Fitting an antibody to an acidic patch on a Gordonia glycosidase

A leucine stood out on the surface of this Gordonia glycosidase, a greasy side chain in a site otherwise rich in aspartate and glutamate. The binder facing it was an antibody Fv. All structures described here were computed, and every effect on binding was a model's judgment of the interface rather than a measurement.

Target sequence, possibly one domain of the enzyme: MTTTMRTRFVEDLAPGDRFSVDGLRAVVRSAVPDETGDNLIISLVNSSDERDVITLSLGTKVEIL

Starting antibody: VH: EVQLVESGGGLVQPGGSLRLSCAASGFTSNIGNAHWVRQAPGKGLEWVGALFDDSNLYYNSNLKSRFTISRDTSKNTVYLQMNSLRAEDTAVYYCARAGPISPVRNRLYWGQGTLVTVSS VL: DIQMTQSPSSLSASVGDRVTITCRASESIRSRLSWYQQKPGKAPKLLIYNANNLASGVPSRFSGSGSGTDFTLTISSLQPEDFATYYCKQVRYGLTTFGQGTKVEIK

Residues are numbered sequentially along each chain, not by an antibody scheme. Those marked VH or VL belong to the binder, and all others to the target. The leucine, Leu58, lay in one loop, and a second loop ran from Asp34 to Asp38, just after Pro33. A short helix contributed Glu11 and Asp12.

The first step made VH Leu108→Tyr/VL Tyr93→Asp. The leucine, in CDR-H3, had rested on Thr36, while the tyrosine, in CDR-L3, had covered Phe9, Glu11 and Asp12 and hydrogen-bonded to both acidic residues. The predicted outcome, compared with the starting design, was a loss. The antibody shifted, VL Asp93 moved to Leu58 and Thr60, and VH Tyr108 reached Asp38 as VH His35 let go of it. Exchanging a ring for a carboxylate beside an acidic helix was a plausible cause, but the two changes were not separated.

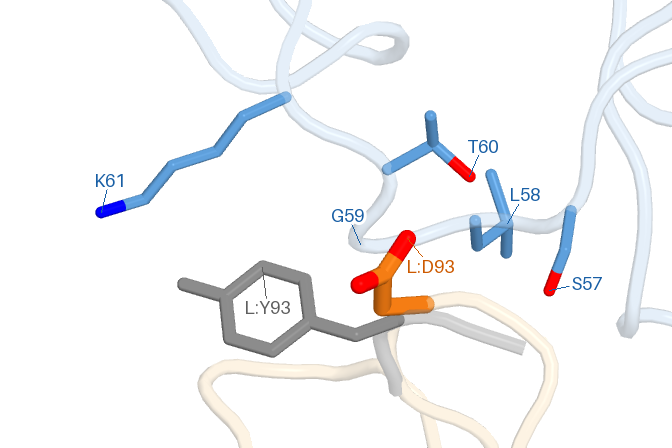
VL Tyr93→Asp near Leu58 and Thr60, with the old binder laid onto the new pose, the old side chain gray, the new one orange and target residues blue. Here and below, any dashes link polar atoms that lie close in one sampled model; some don't hold up in repeat predictions, and the text doesn't count them.

The next step, again from the starting design, was VH Phe52→Asn. This CDR-H2 ring had lain against Ser57 and Leu58. Once the change was made, the predicted interaction was severely undermined. The antibody could no longer be placed reliably, so no new contacts could be read. A small amide probably could not replace the broad nonpolar face offered to the leucine.

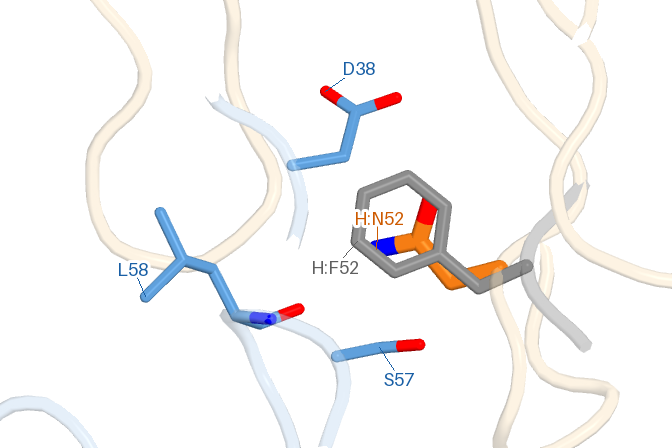
VH Phe52→Asn near Asp38, Ser57 and Leu58, with the variant laid onto the earlier pose.

VL Tyr49→Leu altered a framework residue that had lain across Asp34 and Glu35. The change weakened predicted binding. Leucine kept the contact with Glu35 but missed Asp34, and a new backbone hydrogen bond from VH Asn106 to Glu35 did not compensate. The longer, flatter tyrosine seemed better shaped to support this loop.

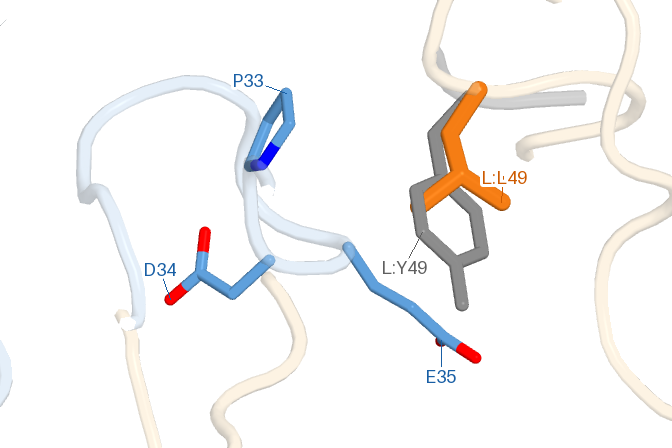
VL Tyr49→Leu beside Pro33, Asp34 and Glu35.

VH Phe52→Glu returned to the ring that met Ser57 and Leu58. The variant was expected to bind far worse than the starting design. Again no dependable pose emerged. A negative charge near Asp38 may have added to the trouble, but neutral asparagine had also fared badly, so loss of the hydrophobic ring was the simpler explanation.

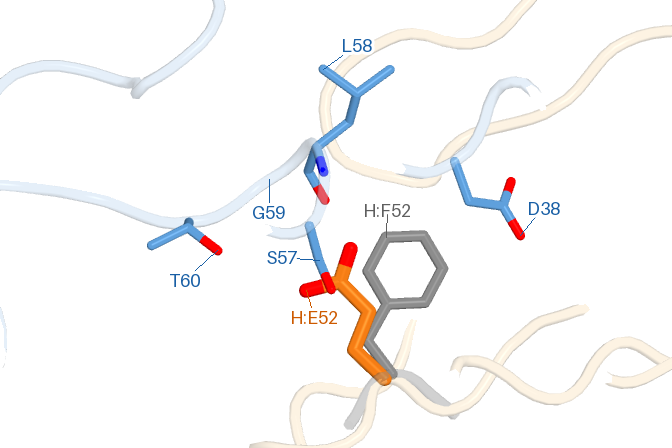
VH Phe52→Glu near Asp38, Ser57 and Leu58, with the variant laid onto the earlier pose.

The following step made VH Asn106→Thr/VL Gly94→Met. The asparagine had hydrogen-bonded to Asp34, and the glycine had only grazed Leu58 and Gly59. The variant was predicted to be better able to bind, and it became the best design so far. VH Thr106 settled against Thr36, and VL Met94 against Leu58. Nearby, VH Asn33 met Asp38, VL Arg30 moved its backbone hydrogen bond from Glu11 to Leu13, and VL Arg32 gained one to Ala31. Added nonpolar contact probably helped, though this step could not divide the credit.

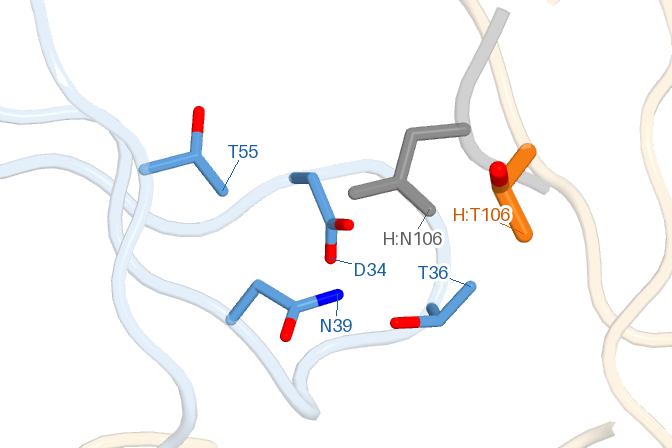
VH Asn106→Thr near Asp34 and Thr36.

On this new background came VL Tyr93→Ala, at a tyrosine that now only brushed Asp12 and Leu58. Judged against the best design so far, the variant's modelled hold was much looser. Alanine made no lasting contact with the target. Such light contacts did not explain so large a loss; the ring may have helped to shape CDR-L3, a role that aspartate would also have filled poorly.

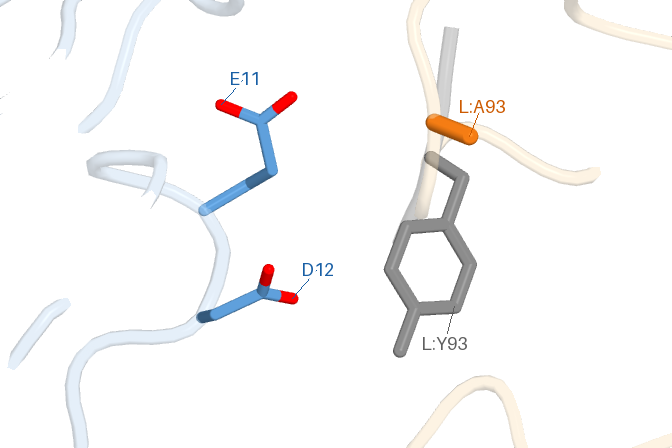
VL Tyr93→Ala near Glu11 and Asp12.

Next came VH Tyr58→Val/VH Arg105→His. The tyrosine had skimmed Leu58 and Gly59, and the arginine had formed a salt bridge with Glu35. The computed outcome was a large loss. Valine had no stable contact, histidine just reached Ile41, and the hydrogen bond from VH Asn33 to Asp38 disappeared. Histidine is shorter than arginine and mostly uncharged, so the broken salt bridge was the likelier culprit, although neither change was made alone.

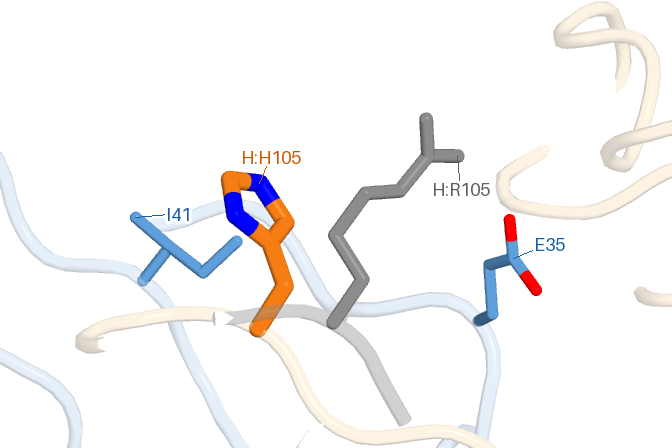
VH Arg105→His near Glu35 and Ile41.

VL Asn53→Thr changed a CDR-L2 residue that had no persistent contact with the target. With this change, the predicted interaction was strengthened, and the variant became the best design so far. Threonine also stayed clear of the target, so the contacts offered no explanation for the gain.

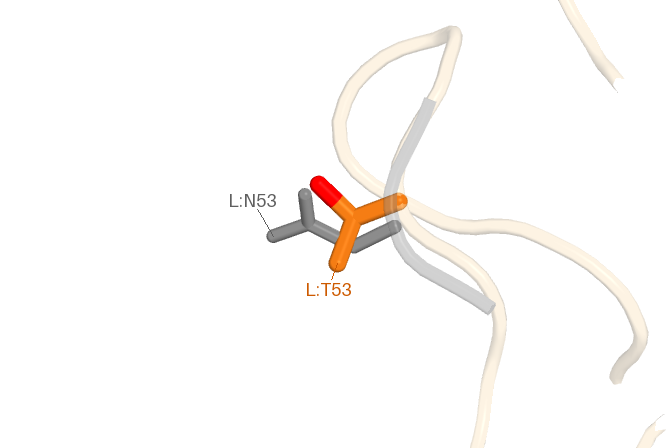
VL Asn53→Thr, with no target residue close enough to be drawn.

VL Arg32→Leu replaced a CDR-L1 side chain that had hydrogen-bonded to the backbones of Glu11 and Ala31 while lying against Pro33 and Leu40. The change greatly weakened predicted binding. Leucine touched Glu11 and Pro33 but made neither bond, and VL Arg92 also lost its bond to the Glu11 backbone. Arginine apparently did two jobs here, covering nonpolar surface with its stem and linking separate stretches of backbone with its tip. Leucine could manage only part of the first.

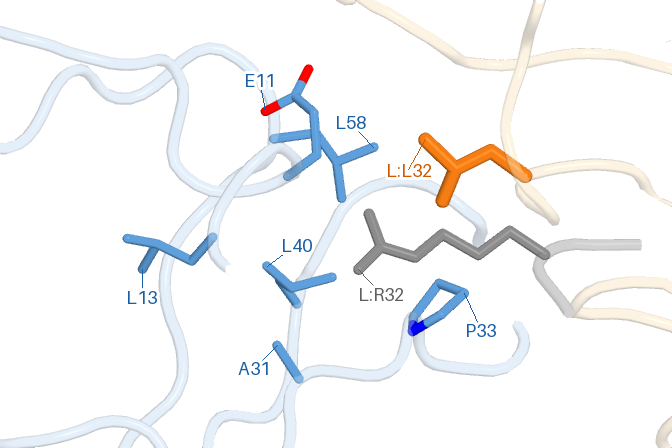
VL Arg32→Leu among Glu11, Ala31, Pro33 and Leu40.

VH Asn33→Asp/VL Arg30→Ser changed two hydrogen-bonding residues, the first paired with Asp38 and the second with the Leu13 backbone. The variant was expected to bind far worse than the best design so far. No trustworthy pose was found. The new aspartate could have repelled Asp38, and serine was probably too short to reach Leu13; either or both might have been responsible.

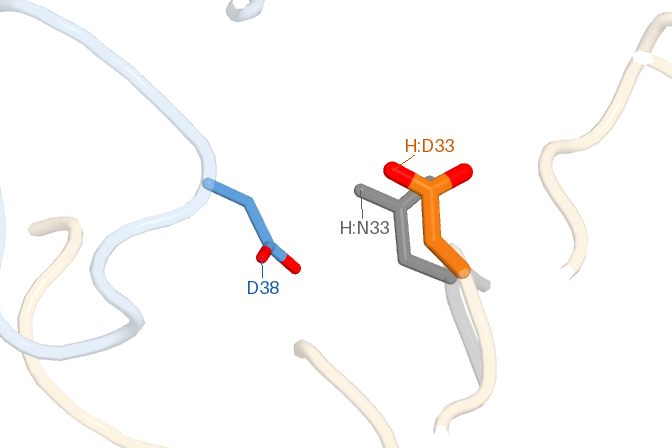
VH Asn33→Asp near Asp38, with the variant laid onto the earlier pose.

Another step made VH Asp54→Asn/VH Tyr58→Val in CDR-H2. The aspartate had held no regular contact, and the tyrosine had lightly touched Leu58 and Gly59. The variant was computed to be better able to bind, and it took over as the best design so far. VH Asn54 grazed Ser57 and Leu58, while valine stayed out of contact. Removing a negative charge near an acidic target may have helped, though that change was not isolated. Valine was evidently tolerable here, which added to the suspicion that losing VH Arg105 had caused the earlier setback.

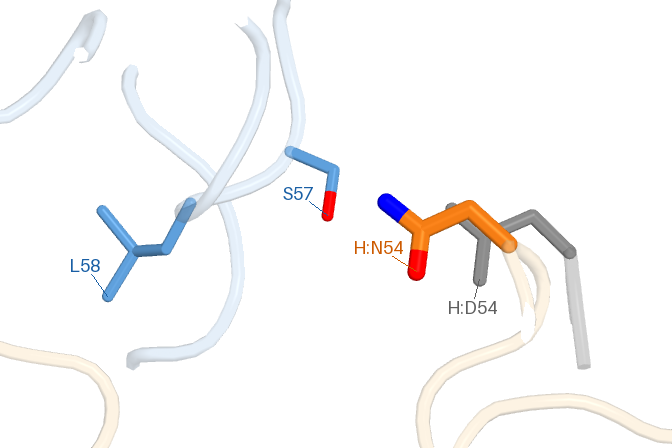
VH Asp54→Asn near Ser57 and Leu58.

VH His35→Lys/VL Arg92→Gln followed. The histidine had hydrogen-bonded to Asp38, while the arginine had joined Asp12 in a salt bridge and bonded to the Glu11 backbone. Against the best design so far, the predicted hold was much looser. Lysine formed a salt bridge with Asp38, but glutamine lost touch with the target, VH Asn33 left Asp38, and VL Arg30 released Leu13. One new charge pair apparently could not repay the surrounding losses.

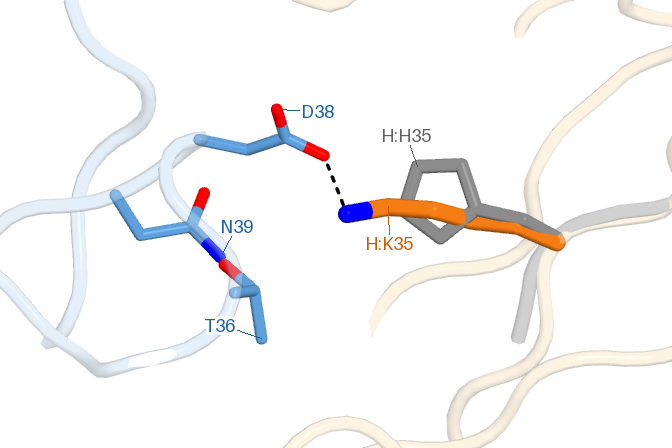
VH His35→Lys near Thr36, Asp38 and Asn39, with the old binder laid onto the new pose.

VL Arg92→Tyr then changed that arginine alone, at its contacts with Glu11 and Asp12. The predicted outcome was a loss. Tyrosine made only glancing contact with Glu11. Like glutamine, it lacked a positive charge, which suggested that this position needed a basic side chain for the acidic helix.

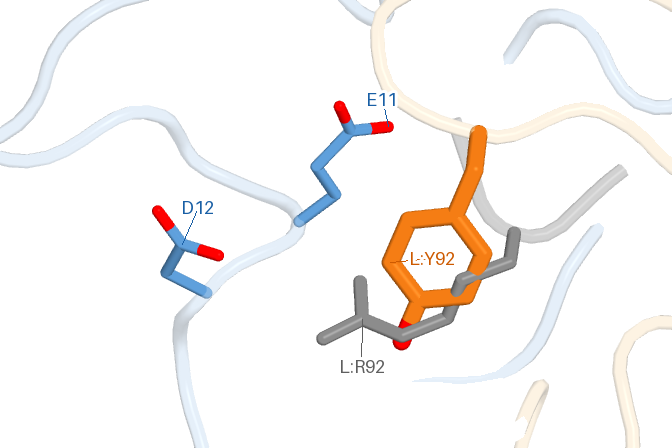
VL Arg92→Tyr beside Glu11 and Asp12.

VL Met94→Gly restored the original residue where methionine had pressed against Leu58. Once this change was made, the modelled interaction was badly undermined. Glycine only skirted Glu11, Leu58 and Gly59, and the bonds from VH Asn33 to Asp38 and VL Arg30 to Leu13 vanished. Both residues had gained contacts with those partners when methionine came in, so its grip on Leu58 probably seated the wider interface. This single change showed that methionine mattered to the prediction, while leaving the contribution of VH Thr106 open.

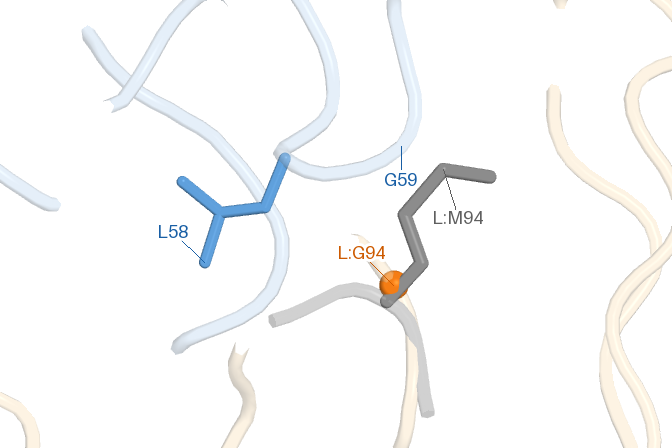
VL Met94→Gly near Leu58 and Gly59, with the old binder laid onto the new pose.

VH Asn54→Ser/VL Tyr49→Asn changed a residue on the fringe of Ser57 and Leu58 together with the ring spanning Asp34 and Glu35. The pair sharply weakened predicted binding. Serine remained peripheral. VL Asn49 touched Glu35 and hydrogen-bonded to the backbones of Pro33 and Asp34, but VH Asn33 lost its bond to Asp38. As with leucine, a smaller residue seemed a poor substitute for the tyrosine, although serine may have shared the blame.

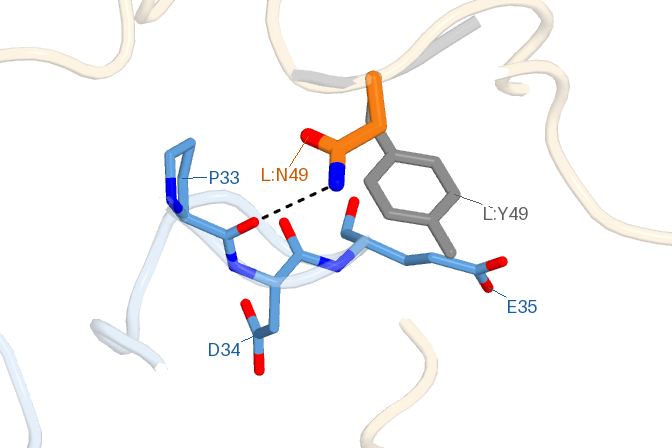
VL Tyr49→Asn beside Pro33, Asp34 and Glu35.

The best design overall carried VH Asp54→Asn/VH Tyr58→Val/VH Asn106→Thr/VL Asn53→Thr/VL Gly94→Met. It was predicted to bind far better than the starting antibody, with a confidently modelled interface.

Final antibody: VH: EVQLVESGGGLVQPGGSLRLSCAASGFTSNIGNAHWVRQAPGKGLEWVGALFDNSNLVYNSNLKSRFTISRDTSKNTVYLQMNSLRAEDTAVYYCARAGPISPVRTRLYWGQGTLVTVSS VL: DIQMTQSPSSLSASVGDRVTITCRASESIRSRLSWYQQKPGKAPKLLIYNANTLASGVPSRFSGSGSGTDFTLTISSLQPEDFATYYCKQVRYMLTTFGQGTKVEIK

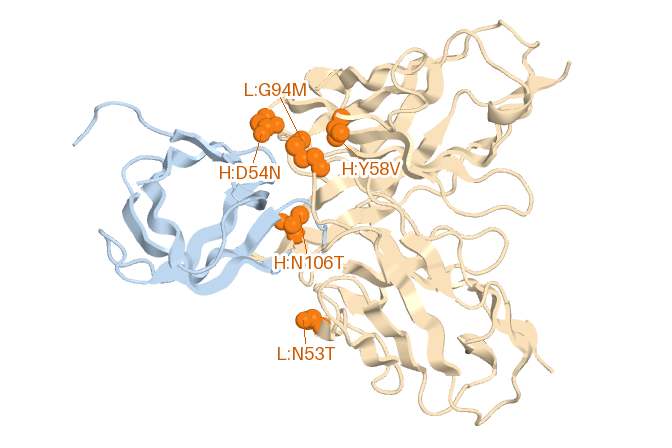
The whole final complex, with the target pale blue, the binder pale orange and the side chains that differ from the start as orange spheres.

For this target, the predictions favored basic side chains on the acidic surface: VL Arg92 at Asp12, and VH Arg105 and VH Arg107 at Glu35, though the last was never varied. They favored long hydrogen-bond donors for the exposed backbone, above all VL Arg32 at Glu11 and Ala31, with VL Arg30 at Leu13. Asp38 was held by the polar pair VH Asn33 and VH His35, and Thr36 by the aliphatic surfaces of VH Thr106 and VH Leu108.

They also favored a sizeable hydrophobic residue, VL Met94, against Leu58, and aromatic rings at VL Tyr49 on Asp34 and Glu35, VL Tyr93 by Glu11, and VH Phe52, which finished against Asp38. The changes to avoid were shrinking these side chains, removing the arginines, and adding carboxylates near the acidic loop or helix. New hydrogen bonds or salt bridges did not improve predicted binding when they came at the expense of this arrangement.